Scientist: Which surface of leucine--tRNA ligase does this antibody Fv cover? Here are the sequences, numbered sequentially along each chain rather than by an antibody scheme.

Target: QASERVILHCAEYEDAVATLSIMLAPMAPHIASEIWKGLSHIPNKLCTHHRWDLDVLQQPWPTVDPEYLQQPDIVDMTVLINNKFCGKVGVPQQVARDAEVIRELVLQSKLGSEYLQGRTITKFFLSPRTALVNFLVQE

Starting design: VH: EVQLVQSGAEVKKPGESLRISCKGSGYSFTDYIITWVRQMPGKGLEWMGRILPKILVTNYSPSFQGHVTISADKSISTAYLQWSSLKASDTAMYYCARDREEFGPGFGYWGQGTLVTVSS VL: DIQMTQSPSSLSASVGDRVTITCRASQSIEDELNWYQQKPGKAPKLLIYAASNLQSGVPSRFSGSGSGTDFTLTISSLQPEDFATYYCQQEYAVGRFTFGQGTKVEIK

Predicted structure:
Amino acid sequence: QASERVILHCAEYEDAVATLSIMLAPMAPHIASEIWKGLSHIPNKLCTHHRWDLDVLQQPWPTVDPEYLQQPDIVDMTVLINNKFCGKVGVPQQVARDAEVIRELVLQSKLGSEYLQGRTITKFFLSPRTALVNFLVQE
Amino acid sequence: EVQLVQSGAEVKKPGESLRISCKGSGYSFTDYIITWVRQMPGKGLEWMGRILPKILVTNYSPSFQGHVTISADKSISTAYLQWSSLKASDTAMYYCARDREEFGPGFGYWGQGTLVTVSS
Amino acid sequence: DIQMTQSPSSLSASVGDRVTITCRASQSIEDELNWYQQKPGKAPKLLIYAASNLQSGVPSRFSGSGSGTDFTLTISSLQPEDFATYYCQQEYAVGRFTFGQGTKVEIK
Repeated sequence: QASERVILHCAEYEDAVATLSIMLAPMAPHIASEIWKGLSHIPNKLCTHHRWDLDVLQQPWPTVDPEYLQQPDIVDMTVLINNKFCGKVGVPQQVARDAEVIRELVLQSKLGSEYLQGRTITKFFLSPRTALVNFLVQE
Repeated sequence: EVQLVQSGAEVKKPGESLRISCKGSGYSFTDYIITWVRQMPGKGLEWMGRILPKILVTNYSPSFQGHVTISADKSISTAYLQWSSLKASDTAMYYCARDREEFGPGFGYWGQGTLVTVSS
Repeated sequence: DIQMTQSPSSLSASVGDRVTITCRASQSIEDELNWYQQKPGKAPKLLIYAASNLQSGVPSRFSGSGSGTDFTLTISSLQPEDFATYYCQQEYAVGRFTFGQGTKVEIK
């Protein structure tokens, strides 16, 4: 929100989203592939460590300092549309309380493409304790 | 009043299947999350997972994912915890619990527990 | 997982004593911590929810405080019926709740 233009062209942001996509791929390959595809097509790449010419599943797993070594922890978020159960989307625990990130992850998922594409979202609710998101859409 | 009544104690052998139950009464069963908690003999409490009966959506602790199945039958206000193949290490007391209020913090109501003993 | 570490593991105290039990989370959980009491052979009982809110029917000698990583359960004047094991529990991690290892309170 704070000017998407500045955030999207920042090397730290580009690397964070790319790394997130790589880490998501084993658990949510469709989401990861879509995010990666979007990133790989942005001109004037700021990060050169990634193999932008290859698919997300062909990327090496991110390396970490051994003291911080942790496997990705994926949480199944329950997605409701107008209060009706629609499906689940796997998300990393680290972003599971971030409403903007969760909203975008669901929108880019297969579920979002099938049920939310082209619809006007009037309200979005994230309930972290219950692992629920609810999209209120106009119809 | 709100009550959670669990099925009776079980004695099983390794490799056998088992389903234990938790019947809720005195409230609108489908509106509240039911959580399962394990307590191994002499040990503390472990969150296993939960179900929201209205939509039958489950979440599991990683330690129990793939080993147990949580389910519910809305028509009889009952939640279930099920093993397809018990291990000796499954010997424990199992509790079901309901949230204090709809979507609110704290497990306010607890079943009496079901002792499961798995031995040769 | 968010690890919850309680201190002490056990304690002995006399009736009337002020008892303090601490719980430390491995990362910030804001105020999303609950306290439970469990007597031998019984199911746990909710005492405190969301760090400091007293559950209905729980005596006012029980109180909770803290936020972030450090939390405290206090019993202002220990009674004979307070002999039990006390557990903290975080509800911050989405779909991944965890309990502390427990603190056994013995009256002596």

Colleague: It covers neighbouring strands, including Val75, Thr78 and Phe85, and helical patches at Gln93 and Pro128 to Thr130. The complexes are modelled, so every structure and outcome here is computed rather than measured.

Scientist: The starting design is the reference until a trial beats it. What about heavy-chain p.Phe103Leu/light-chain p.Glu91Val? The phenylalanine rests on target Thr130, and the glutamate salt-bridges target Arg129.

Colleague: The pair is predicted to weaken binding greatly, and no reliable pose emerges. Losing a charge partner for Arg129 may be responsible.

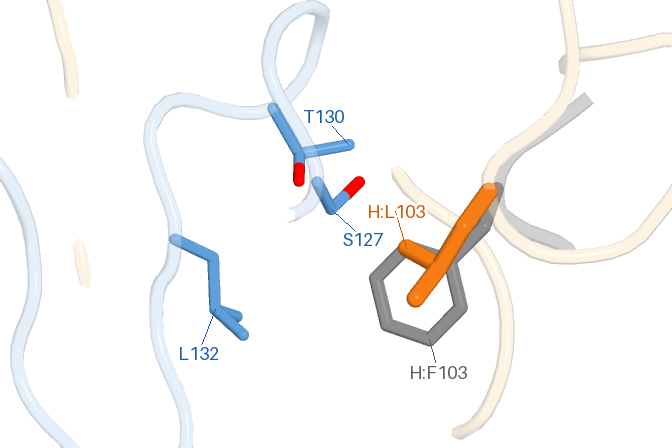
Heavy-chain p.Phe103Leu near Ser127, Thr130 and Leu132, with the old side chain gray, the new orange and the target blue. Throughout, dashed lines are the polar contacts of just the one model drawn; the description keeps to bonds found in a majority of the models.

Scientist: Next is heavy-chain p.Val57Thr/light-chain p.Val94Ala. The first valine touches target Thr78 and Phe85; the second, target Val75, Ala96, Pro128 and Ala131.

Colleague: Predicted binding is essentially unchanged, so the reference stays. The threonine hydrogen-bonds to Thr78 but leaves Phe85, while the alanine keeps Ala131 and a backbone bond to target Gln93. Gains and losses may cancel.

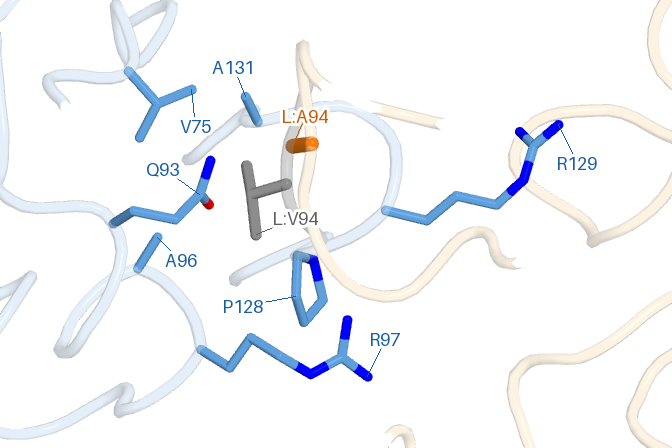
Light-chain p.Val94Ala among target residues including Val75, Gln93 and Ala131.

Scientist: And heavy-chain p.Val57Ile/light-chain p.Glu30Asp? That is the valine on Thr78 and Phe85, plus a glutamate grazing target Arg97.

Colleague: This variant is expected to be a weaker binder. The isoleucine adds target Lys88, while the shorter aspartate makes no lasting contact. These small differences don't clearly explain the result.

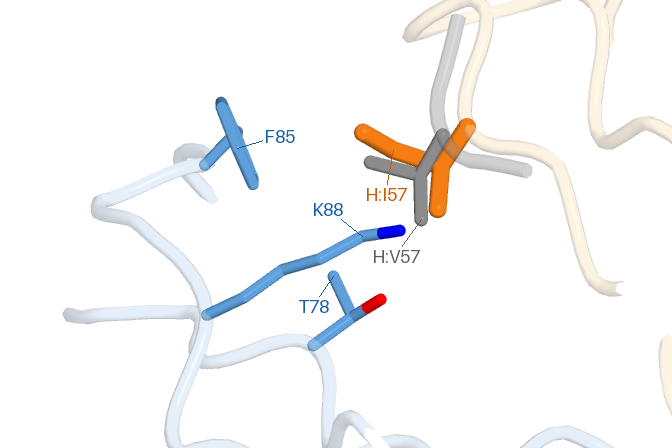
Heavy-chain p.Val57Ile beside target Thr78, Phe85 and Lys88.

Scientist: What about light-chain p.Val94Pro/p.Arg96Phe? The valine bonds to Gln93 through its backbone; the arginine pairs with target Asp73 and the Ile74 backbone.

Colleague: Together they are predicted to weaken binding. Proline, lacking an amide hydrogen, loses the Gln93 bond, and phenylalanine replaces the arginine's polar links with packing. That seems a poor exchange here.

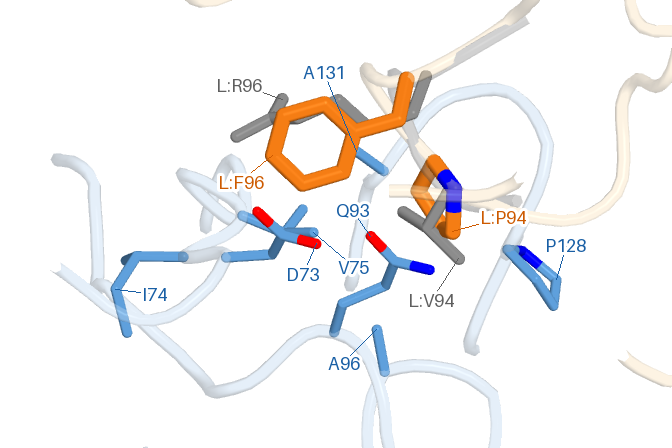
Light-chain p.Val94Pro/p.Arg96Phe near target Asp73, Ile74, Val75 and Gln93.

Scientist: Then heavy-chain p.Arg50Leu/p.Phe103Tyr? The arginine bonds to the backbone of Arg129 and Thr130, and both residues touch Thr130.

Colleague: This is expected to be a stronger binder and becomes the reference. Neither new residue makes much contact, but heavy-chain Asn59 gains hydrogen bonds to Lys88 and Thr130. Removing a positive charge near Arg129 may help, though neither swap is isolated.

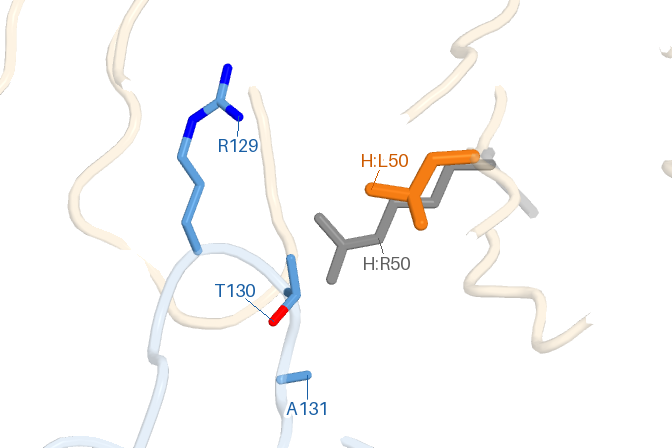
Heavy-chain p.Arg50Leu near target Arg129, Thr130 and Ala131.

Scientist: How about heavy-chain p.Tyr103Phe/light-chain p.Gly95Leu? The tyrosine brushes Arg129 and Thr130; the glycine shares a backbone bond with Pro128.

Colleague: They are predicted to strengthen binding, and both carry forward. The restored phenylalanine meets target Leu132, and the leucine lies against Val75, Thr130 and Ala131. Covering more nonpolar surface probably helps.

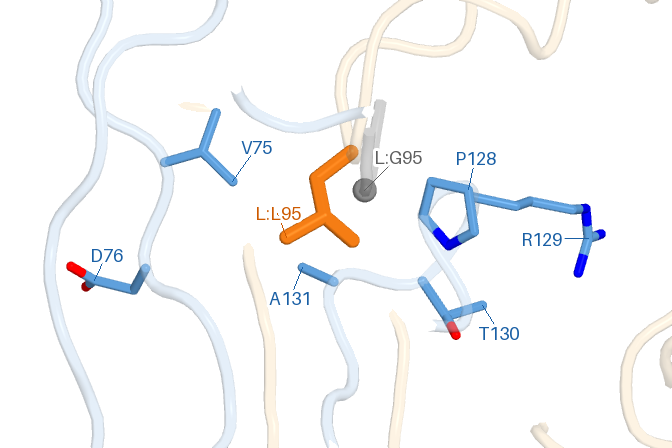
Light-chain p.Gly95Leu beside target Val75, Thr130 and Ala131.

Scientist: Consider heavy-chain p.Ile33Arg/light-chain p.Tyr92Asp. The isoleucine touches Thr130; the tyrosine lies against target Arg97 and bonds to it through the backbone.

Colleague: Expect a much weaker binder, with no trustworthy pose. Both swaps put charges where side chains were packing, which may be costly.

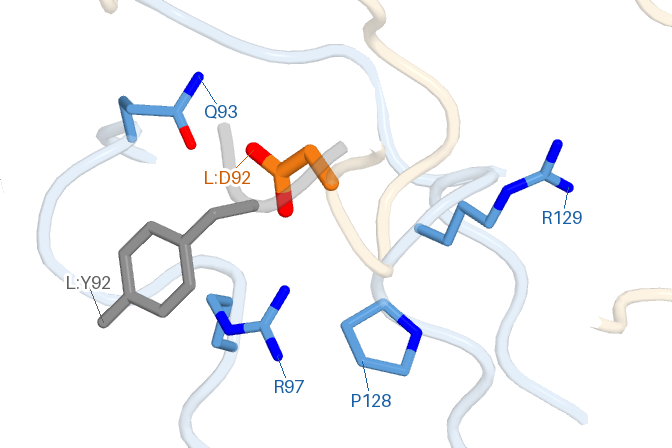
Light-chain p.Tyr92Asp overlaid on the earlier pose, near target Gln93, Arg97 and Arg129.

Scientist: And heavy-chain p.Thr58Glu/light-chain p.Val94Tyr? The threonine's backbone bonds to Lys88, and the valine sits among Val75, Pro128 and Ala131.

Colleague: These are predicted to weaken binding sharply. The Lys88 bond survives, but the tyrosine leaves Val75 for target Arg97 and Arg129, and heavy-chain Phe103 loses Leu132. The large ring may distort the fit.

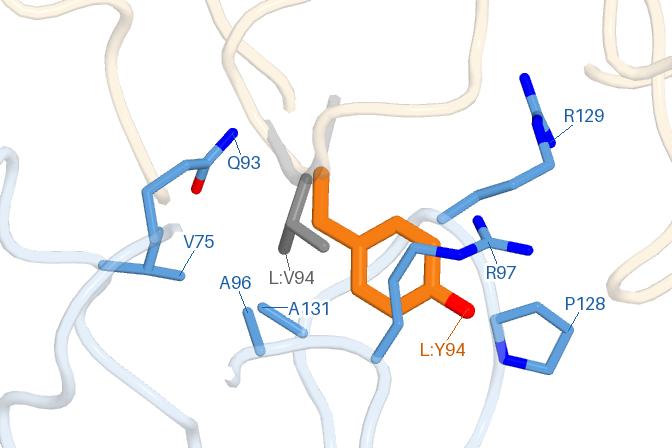
Light-chain p.Val94Tyr near target Val75, Arg97, Pro128 and Arg129.

Scientist: What of heavy-chain p.Pro105Tyr/light-chain p.Glu91Trp? The proline skims Arg129, the glutamate's salt-bridge partner.

Colleague: The result is expected to be a far weaker binder, without a dependable pose. Two big rings may crowd Arg129 while depriving it of a countercharge.

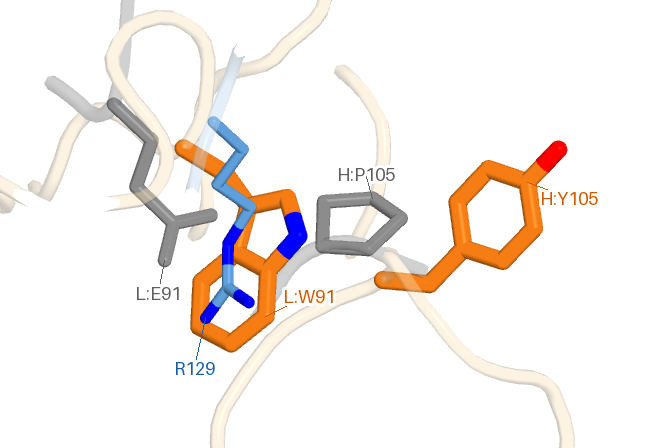
Light-chain p.Glu91Trp/heavy-chain p.Pro105Tyr overlaid on the earlier pose, beside target Arg129.

Scientist: Next, heavy-chain p.Val57Trp/p.Phe107Tyr. The valine contacts Thr78 and Phe85, and the phenylalanine hardly reaches Arg129.

Colleague: This pair is predicted to weaken binding severely, and the pose is uncertain. Tryptophan may be too large against those strands, though the tyrosine could contribute.

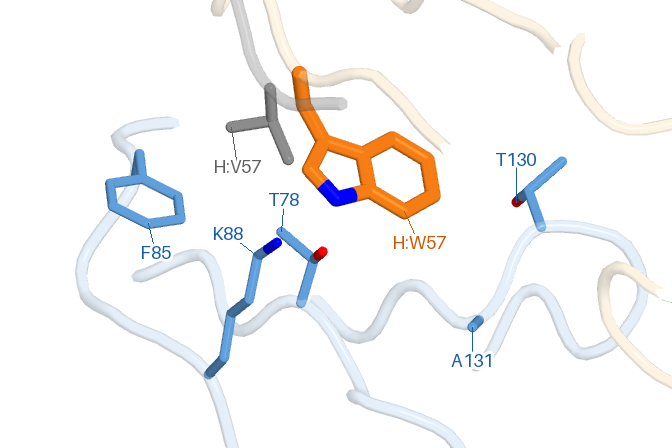
Heavy-chain p.Val57Trp near target Thr78, Phe85 and Lys88.

Scientist: And heavy-chain p.Leu52Tyr/p.Asp99Glu? The leucine grazes Leu132; the aspartate salt-bridges Arg129.

Colleague: Binding is predicted to stay about level, so neither is kept. The tyrosine settles against Leu132 and the glutamate preserves the bridge, suggesting either acid can serve here.

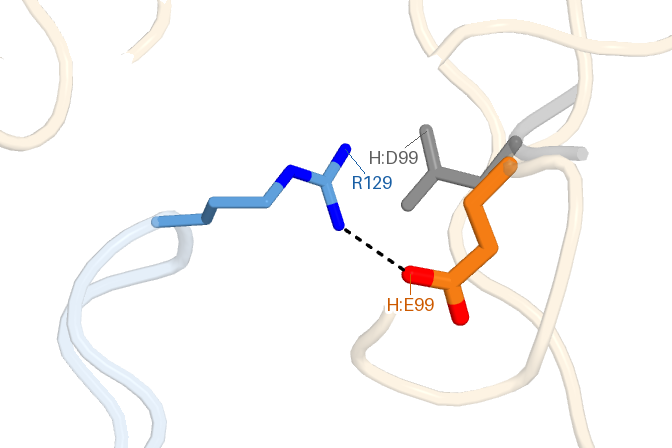
Heavy-chain p.Asp99Glu beside target Arg129.

Scientist: What about heavy-chain p.Asp99Asn/light-chain p.Phe97Ala? Both old residues meet Arg129, one by charge and one by packing.

Colleague: That design is expected to be a much weaker binder. Neither replacement holds a contact, and heavy-chain Gly104 loses its backbone bond to Arg129. Light-chain Glu32 picks up a bridge to that arginine, apparently too little to compensate.

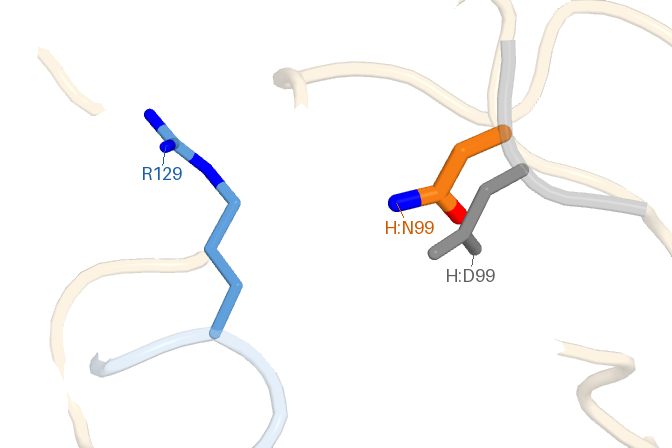
Heavy-chain p.Asp99Asn beside target Arg129.

Scientist: How does light-chain p.Ala93Ser/p.Val94Ala fare? The alanine just brushes target Gln93, and the valine has its nonpolar contacts around Pro128.

Colleague: It is predicted to strengthen binding and becomes the reference. The serine hydrogen-bonds to Gln93, while the new alanine gives up the packing but keeps its backbone bond. The smaller side chain may let the loop settle, but the two swaps share the credit.

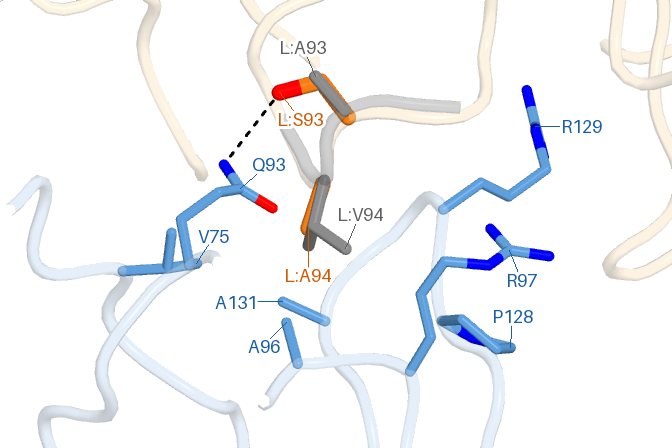
Light-chain p.Ala93Ser/p.Val94Ala near target Gln93, Ala96 and Pro128.

Scientist: Then heavy-chain p.Phe107Tyr/light-chain p.Tyr92Phe? The phenylalanine is at the fringe of Arg129, and the tyrosine lies on target Arg97.

Colleague: This is expected to be a weaker binder. Both positions keep their contacts, although heavy-chain Phe103 loses Leu132. Which hydroxyl change matters is unclear.

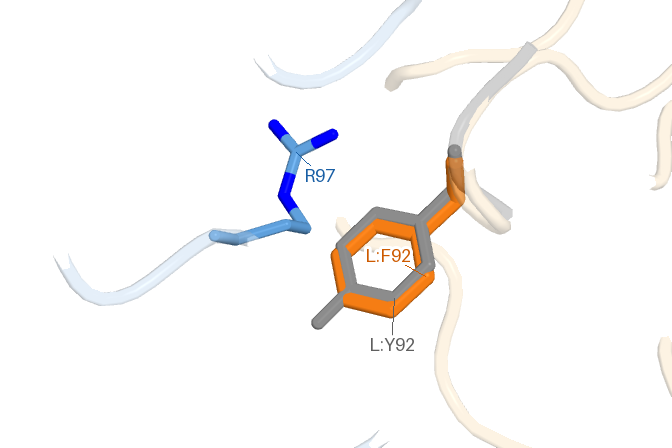
Light-chain p.Tyr92Phe beside target Arg97.

Scientist: And light-chain p.Glu91Gln/p.Phe97Ile, replacing a salt bridge and a ring against Arg129?

Colleague: They are predicted to weaken binding greatly. The glutamine touches Arg129 without a bridge, the isoleucine falls away, and light-chain Ser93 loses its Gln93 bond. Similar size probably cannot substitute for charge, though the missing ring may matter too.

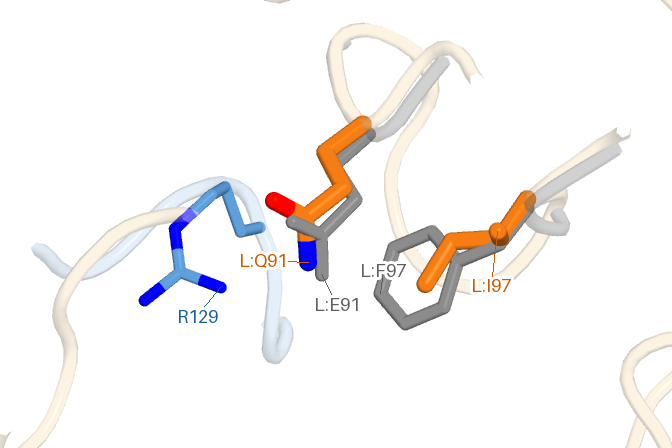
Light-chain p.Glu91Gln/p.Phe97Ile beside target Arg129.

Scientist: What about light-chain p.Glu91Asp/p.Ala94Asp? The glutamate bridges to Arg129, and the alanine's backbone bonds to Gln93.

Colleague: The variant is expected to be a far weaker binder, with no credible pose. One aspartate may fall short of Arg129, while the other brings charge into largely nonpolar surroundings.

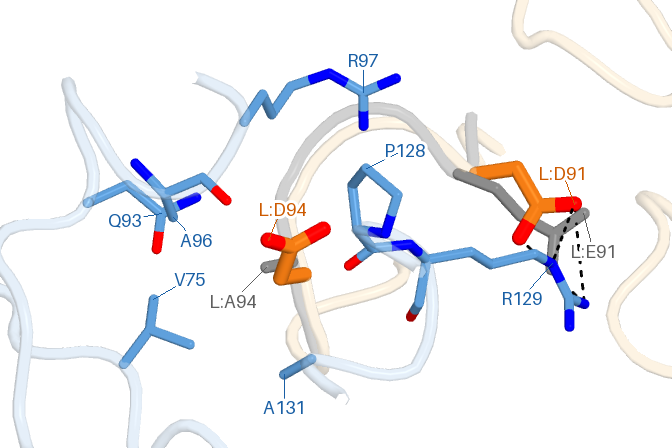
Light-chain p.Glu91Asp/p.Ala94Asp near target Val75, Gln93, Pro128 and Arg129.

Scientist: Which design is best overall?

Colleague: The one carrying heavy-chain p.Arg50Leu and light-chain p.Ala93Ser/p.Val94Ala/p.Gly95Leu. Its modelled interface is confident, and it is expected to be a much stronger binder than the start.

Its sequence is: VH: EVQLVQSGAEVKKPGESLRISCKGSGYSFTDYIITWVRQMPGKGLEWMGLILPKILVTNYSPSFQGHVTISADKSISTAYLQWSSLKASDTAMYYCARDREEFGPGFGYWGQGTLVTVSS VL: DIQMTQSPSSLSASVGDRVTITCRASQSIEDELNWYQQKPGKAPKLLIYAASNLQSGVPSRFSGSGSGTDFTLTISSLQPEDFATYYCQQEYSALRFTFGQGTKVEIK

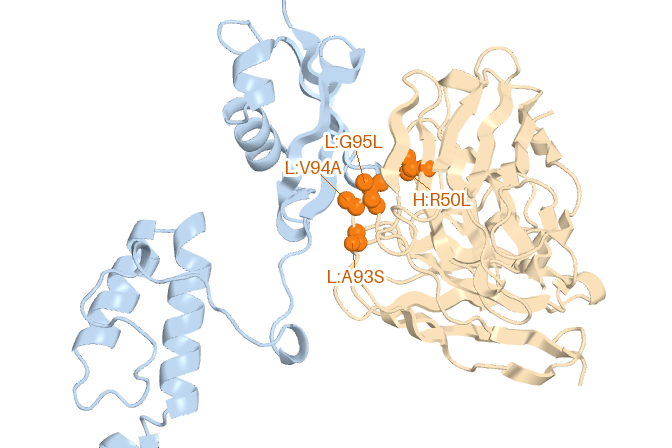
The whole final complex, target pale blue and binder pale orange, with side chains that differ from the start as orange spheres.

Scientist: So what does this target want?

Colleague: With the caveat that swaps came in pairs, the predictions favor surrounding target Arg129 with an acid at heavy-chain 99, glutamate at light-chain 91 and phenylalanine at light-chain 97. In the light-chain loop they favor Tyr92 against target Arg97, Ser93 bonding to target Gln93, a small residue at 94, Leu95 over target Val75 and Ala131, and Arg96 paired with target Asp73.

On the heavy-chain side, they favor Ile33 on target Thr130, modestly sized Val57 on target Thr78 and Phe85, Phe103 on target Leu132, and leucine over arginine at 50. They argue against removing the acids around Arg129, putting charges at packing positions, and placing large rings at heavy-chain 57 or light-chain 91 and 94.